Mutating a nanobody against an ArsR family regulator

The target is an ArsR family transcriptional regulator from Caldanaerobius.

Target sequence: MPDIQELKVKLFKGFSDYTRLSIVEALKKREKTVSELVEEIGSTQANISGHLRCLKEWGILGSRQEGRNIYYFIQDKKILDILKTADAVIANFIESLYKNSKVQPSL

Starting nanobody, numbered sequentially along the chain: QVQLQESGGGLVQAGGSLRLSCAASGSLNKNSPMGWYRQAPGKQRELVAVIVDTILVYADSVKGRFTISRDNAKNTVYLQMDSLRPEDTAVYYCNAKLELFAEEQYWGQGTQVTVSS

Backbone model:
């Protein structure tokens, strides 16, 4: 059985993919089907479906069936807090780049 | 080549609101930083806000009062300025870079914002 540090590693690895992160961002405001995610993200259905299985396995996403459609949603809203905190860290880095009213001192 | 056109400046009473717009021509995307600087008479140009993708950065003096936003479909960045103070009086300049670490910057001509008591 993995220890807590191994579980944290697996959680962060779940976010450490451009497409998986894009899927989670697309689901911030509402649940969506695979077709909606494909349209919004621009990847293939096979690729999106593979990432969705990964995100479900790690408990990041849930799904529900309504008629012929399967809707994916963010399982735990604390996932959104993780993304918000990551954005704050990135904002601090960007702010330091802009610190002297110049956008990229060179050399 | 990027050209930037600001609009929405004007005269407003203290406590009032204005919304600035900056339309860009050229090849910008959500990863191209866009933002606002301002320059008051006798002062150096200072950063007000910048947006890159989902990241919003504000100068301390405007946090909680100003909101930067972006419409990628229109290639336009906005600055919503609320609770305006006389010290916000300045020429506001739109700024853009093609990407975060690019050296080259693009500037608009500026739009005047005047906040009266």
């Amino acid at each position: 059985m993995p220890d807590i540090q191994e579980l944290k590693v697996k959680l962060f690895k779940g976010f450490s993919d451009y497409t998986r992160l894009s899927i989670v961002e697309a689901l911030k405001k509402r649940e969506k089907t695979v077709s909606e995610l494909v349209e919004e993200i621009g990847s293939t259905q096979a690729n999106i479906s593979g990432h969705l299985r990964c995100l479900k396995e790690w408990g990041i996403l849930g799904s529900r069936q309504e008629g012929r459609n399967i809707y994916y949603f963010i399982q735990d809203k604390k996932i959104l807090d993780i993304l918000k905190t990551a954005d704050a860290v990135i904002a601090n880095f960007i702010e330091s780049l802009y610190k002297n009213s110049k956008v990229q001192p060179s050399l | 080549q990027v050209q930037l056109q600001e609009s929405g400046g004007g005269l407003v009473q203290a406590g009032g609101s204005l919304r600035l717009s900056c339309a860009a021509s050229g090849s910008l995307n959500k990863n191209s930083p866009m933002g606002w600087y301002r320059q008051a008479p006798g002062k150096q140009r200072e950063l007000v806000a910048v947006i890159v993708d989902t990241i919003l950065v504000y100068a301390d003096s405007v946090k909680g009062r100003f909101t930067i936003s972006r419409d990628n479909a229109k290639n336009t960045v906005y600055l919503q300025m609320d609770s305006l103070r006389p010290e916000d009086t300045a020429v506001y300049y739109c700024n853009a870079k093609l990407e975060l670490f690019a050296e080259e910057q693009y500037w608009g001509q500026g739009t005047q914002v005047t906040v009266s008591s």

All structures and binding outcomes here are predictions from modeled complexes, not measurements.

Problem. Had the binder carried L100V in CDR3, would it be predicted to hold the target more firmly?

Solution. No, about as firmly as before. Leucine rests against target I94 and L97, whereas the shorter valine only grazes L97. That extra reach seems to matter little. The starting design remains the incumbent.

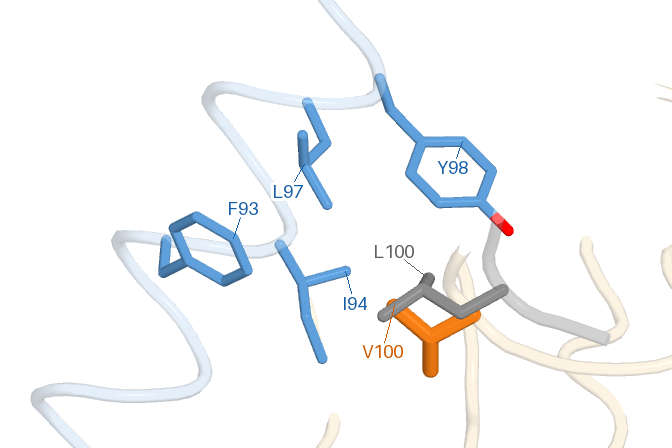
L100V near target F93, I94, L97 and Y98, with the old side chain gray, the new one orange and target residues blue. These views use one predicted model apiece and draw its polar contacts as dashes; the description keeps to bonds found in a majority of the models.

Problem. Is I55V/L100V a stronger or weaker predicted binder than the incumbent?

Solution. Stronger, and it becomes the incumbent. In CDR2, binder V55 keeps isoleucine's contacts with target D87, I90 and A91 but gives up I94. The pose shifts, and binder V100 brushes target I94 and L97. Since L100V alone is neutral, I55V likely makes the difference, perhaps by letting the binder settle differently against the helix.

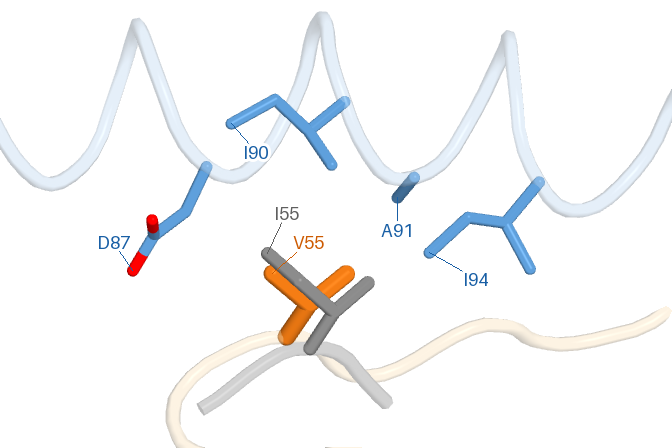
I55V with target D87, I90, A91 and I94.

Problem. Does T54V/Y58W, in CDR2, leave predicted binding unchanged?

Solution. No, binding goes down, and no reliable pose emerges. Binder T54 hydrogen-bonds to target D87, which valine's side chain cannot do, while binder Y58 only skims target E95. The missing hydroxyl at 54 is a plausible cause, but the bulkier tryptophan may contribute.

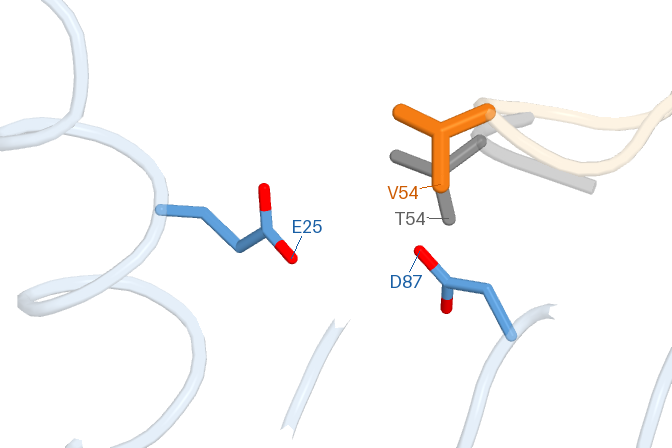
T54V with target E25 and D87.

Problem. How does V50Q, in CDR2, compare with the incumbent in predicted binding?

Solution. It binds far more weakly, with no dependable pose. Binder V50 lies against target Y98. A longer, polar glutamine probably fits poorly where a compact hydrophobic group meets that ring.

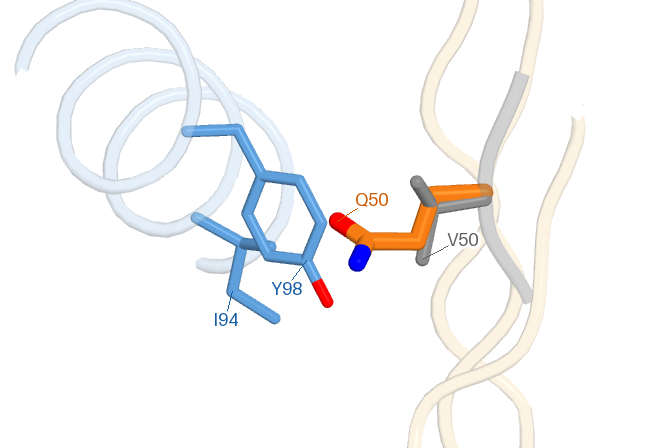
V50Q laid onto the earlier design's pose, with target I94 and Y98.

Problem. With V55L/F101K, would the binder be expected to grip more firmly?

Solution. No, much less firmly, and its placement becomes uncertain. Binder V55 sits on target D87, I90 and A91, and F101 in CDR3 covers target F93 and L97. Leucine stays hydrophobic, whereas lysine brings a charge to a greasy patch. F101K is therefore the likelier culprit, though it is not tested alone.

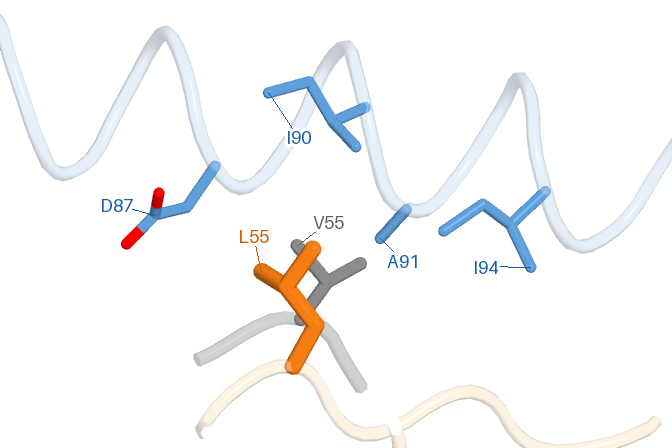
V55L with target D87, I90, A91 and I94.

Problem. Is V57I/K97V predicted to bind more strongly or more weakly than the incumbent?

Solution. Far more weakly, without a trustworthy pose. Binder V57 in CDR2 nestles against target A91, I94 and E95, and binder K97 in CDR3 lightly touches target Y98. Isoleucine may crowd the first site, or valine may fall short at the second. The pair cannot tell us which.

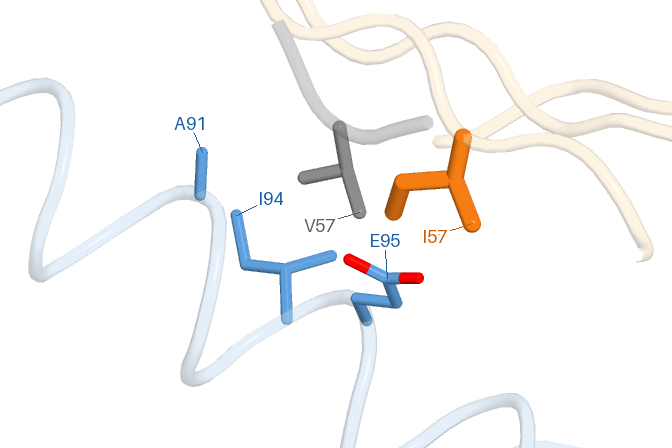
V57I with target A91, I94 and E95.

Problem. Does predicted binding stay the same with V55I/E99S?

Solution. No, it drops. Binder I55 regains target I94 while keeping D87, I90 and A91, and binder position 99 in CDR3 makes no lasting contact as either residue. The result agrees with valine suiting position 55 better than isoleucine, although E99S could act indirectly. An added contact need not bring an improvement.

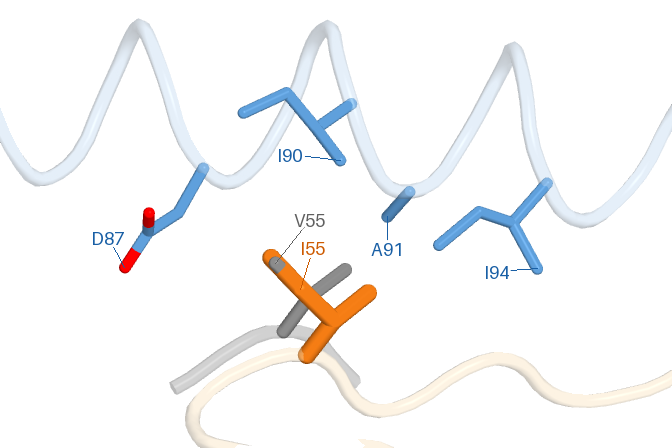
V55I with target D87, I90, A91 and I94.

Problem. How is V55L/N95F expected to bind, compared with the incumbent?

Solution. About as well, so the incumbent stays. Binder L55 meets the same target residues as valine. In CDR3, F95 presses on target Y98, which asparagine only grazed. Binder P33 also settles on that tyrosine, Y37 hydrogen-bonds to its backbone, and L47 reaches target E95. However, the bond from binder T54 to target D87 disappears, so gains and losses may cancel.

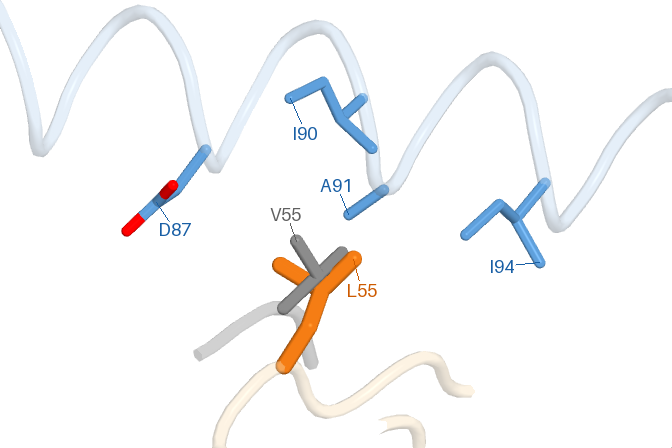
V55L with target D87, I90, A91 and I94.

Problem. Would V57Y/A59Y, in CDR2, give a firmer predicted hold?

Solution. No, a much looser one, with no convincing pose. Binder V57 fits against target A91, I94 and E95, while A59 has no consistent contact. Two large rings replacing small side chains may keep the binder from seating on the helix, though neither can be blamed alone.

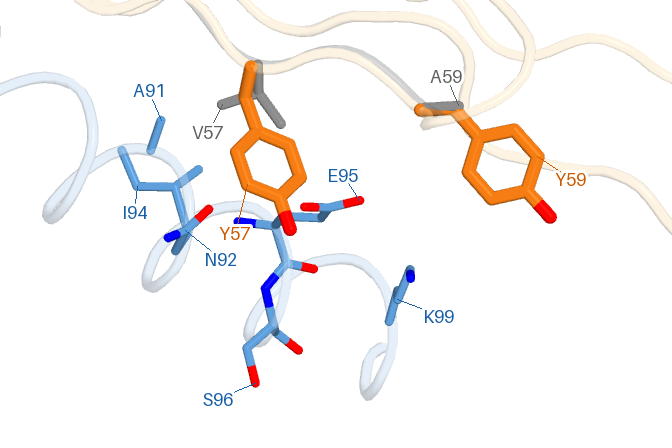
V57Y/A59Y laid onto the earlier design's pose, with target A91, N92, I94, E95, S96 and K99.

Problem. Does A59D make a stronger or weaker predicted binder than the incumbent?

Solution. Stronger, and it is carried forward. Where alanine made no lasting contact, binder D59 forms a salt bridge with target K99, and framework residue L47 now leans on that lysine too. D59 lies near the like-charged target E95, but binder D60 no longer does. The new charge pair probably accounts for the gain.

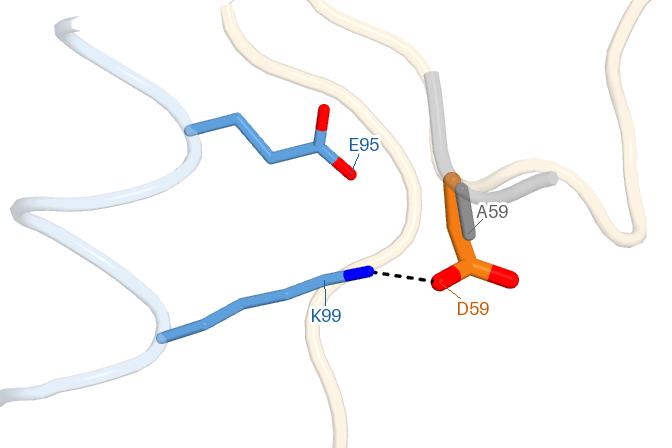
A59D with target E95 and K99.

Problem. Does P33H, in CDR1, leave predicted binding unchanged?

Solution. No, binding falls sharply, and the pose is unresolved. Binder P33 makes only light contact with target Y98, which hardly explains so large a loss. Histidine may crowd the tyrosine, or the loop may need proline's rigidity.

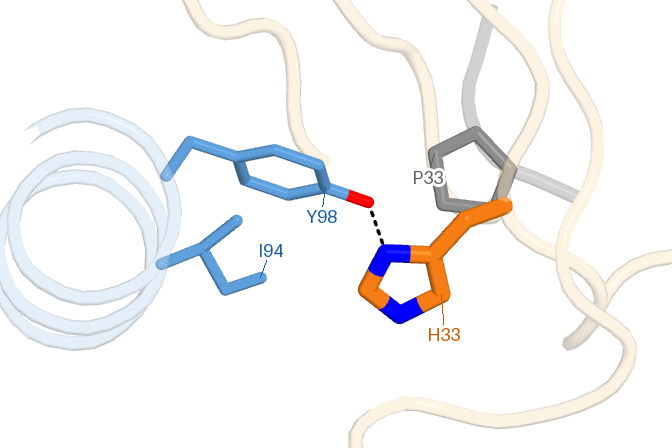
P33H with target I94 and Y98.

Problem. How does V100F compare with the incumbent in modeled binding?

Solution. It binds far more weakly and finds no reliable pose. Binder V100 just brushes target I94 and L97. Since leucine and valine perform alike here, the site seems to accept modest aliphatic groups but lack room for a rigid ring.

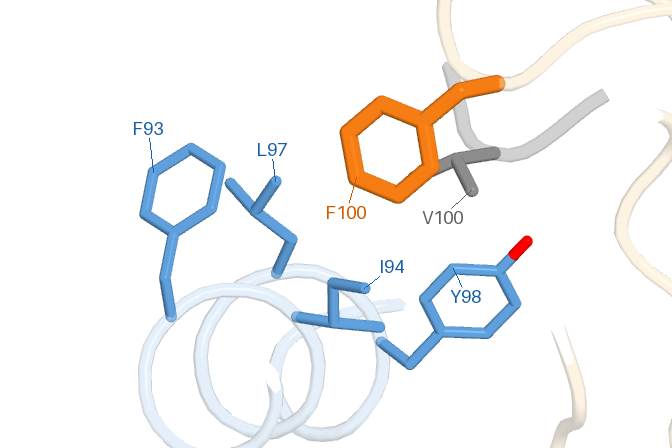
V100F with target F93, I94, L97 and Y98.

Problem. Had the binder carried V57N, would its predicted grip be firmer?

Solution. No, far weaker, with no settled pose. This time position 57 changes alone. Asparagine is close to valine in size, but its polar amide is probably a poor partner for target A91, I94 and the aliphatic stem of E95.

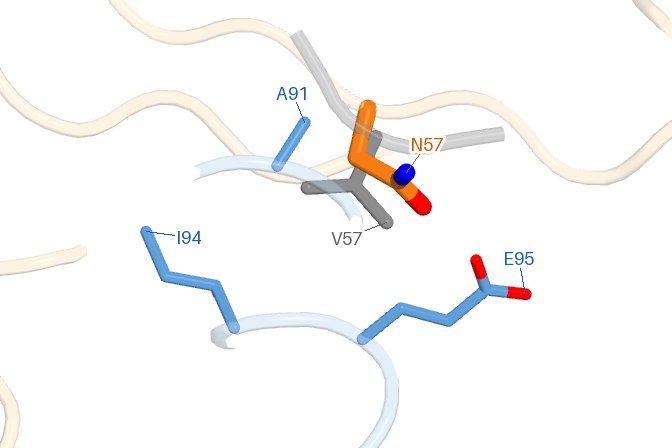
V57N with target A91, I94 and E95.

Problem. Is D53Y/K97R a stronger or weaker predicted binder than the incumbent?

Solution. Stronger, and it takes over as incumbent. In CDR2, binder Y53 grazes target E25, where aspartate had no stable partner. Binder R97 lies against target Y98, as lysine does by this stage. Binder P33 also closes on Y98, and the V100 backbone hydrogen-bonds to it. Arginine's flat, charged end may suit the ring, and removing an acid near target E25 may help, but the credit cannot be divided.

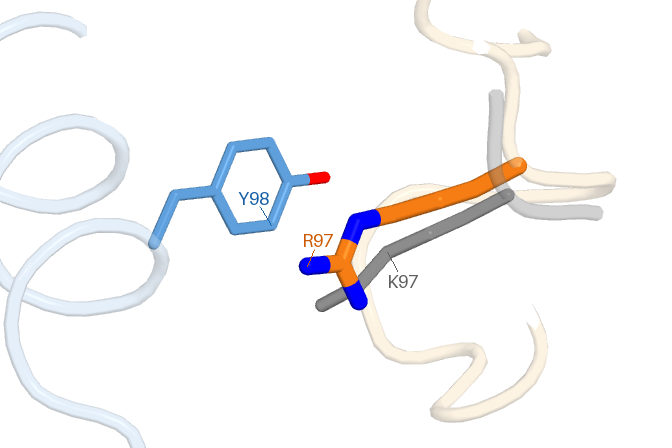
K97R with target Y98.

Problem. Does E103D, in CDR3, leave predicted binding unchanged?

Solution. Yes, essentially unchanged, and the incumbent stays. Neither acid at binder position 103 keeps contact with the target, so shortening the side chain while preserving its charge plausibly changes little.

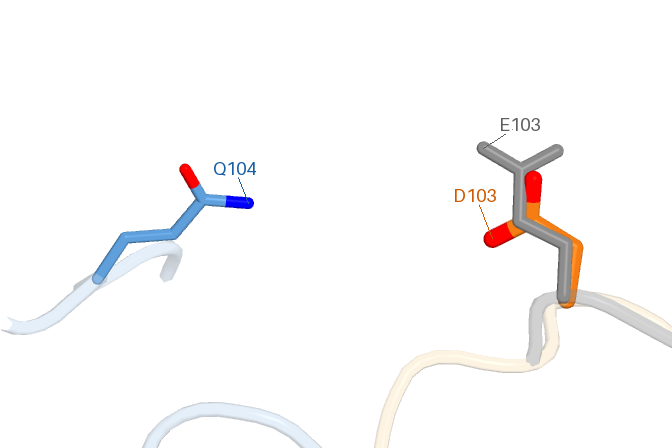
E103D with target Q104.

Problem. How is V57I/F101Y predicted to bind, compared with the incumbent?

Solution. Far more weakly. The pose shifts, and binder I57 leaves target A91, keeps I94 and E95, and reaches Y98 and K99. Binder Y101 retains target F93 but loses L97. Binder V52 gains target I94 and Y98, and the Y58 backbone bonds to target K99. Meanwhile, binder T54 and V55 both lose target D87, and L47 loses K99. The new contacts apparently cannot replace the old. Both designs containing V57I fare badly, but each carries a second mutation.

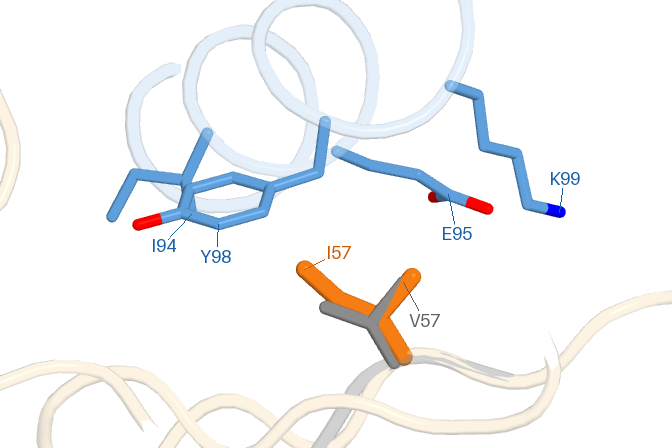
V57I with the old binder laid onto the new pose, showing target I94, E95, Y98 and K99.

The best design carries D53Y/I55V/A59D/K97R/L100V and is predicted to bind far better than the starting nanobody, with a confidently modeled interface.

Final sequence: QVQLQESGGGLVQAGGSLRLSCAASGSLNKNSPMGWYRQAPGKQRELVAVIVYTVLVYDDSVKGRFTISRDNAKNTVYLQMDSLRPEDTAVYYCNARLEVFAEEQYWGQGTQVTVSS

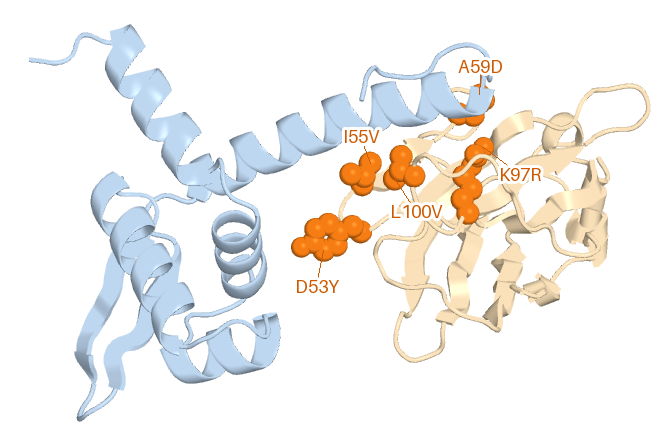
The whole final complex, with the target pale blue, the binder pale orange and side chains that differ from the start as orange spheres.

What does this target want from a binder? The predictions favor close hydrophobic packing along its helical surface from D87 to K99. Compact valines at binder positions 55 and 57 cover target I90, A91 and I94, a modest aliphatic residue at 100 borders I94, and phenylalanine at 101 covers F93 and L97. Target Y98 is a hub, surrounded by binder P33, L47, V50 and R97 and hydrogen-bonded to the V100 backbone. Polar partners mark the two ends, with binder T54 bonding to target D87 and binder D59 pairing with target K99.

The predictions disfavor polar replacements at binder positions 50 and 57, histidine at 33 and an aromatic ring at 100. Less certainly, because these mutations come in pairs, they also argue against enlarging V57, removing the T54 hydroxyl or replacing F101 with something charged or more polar.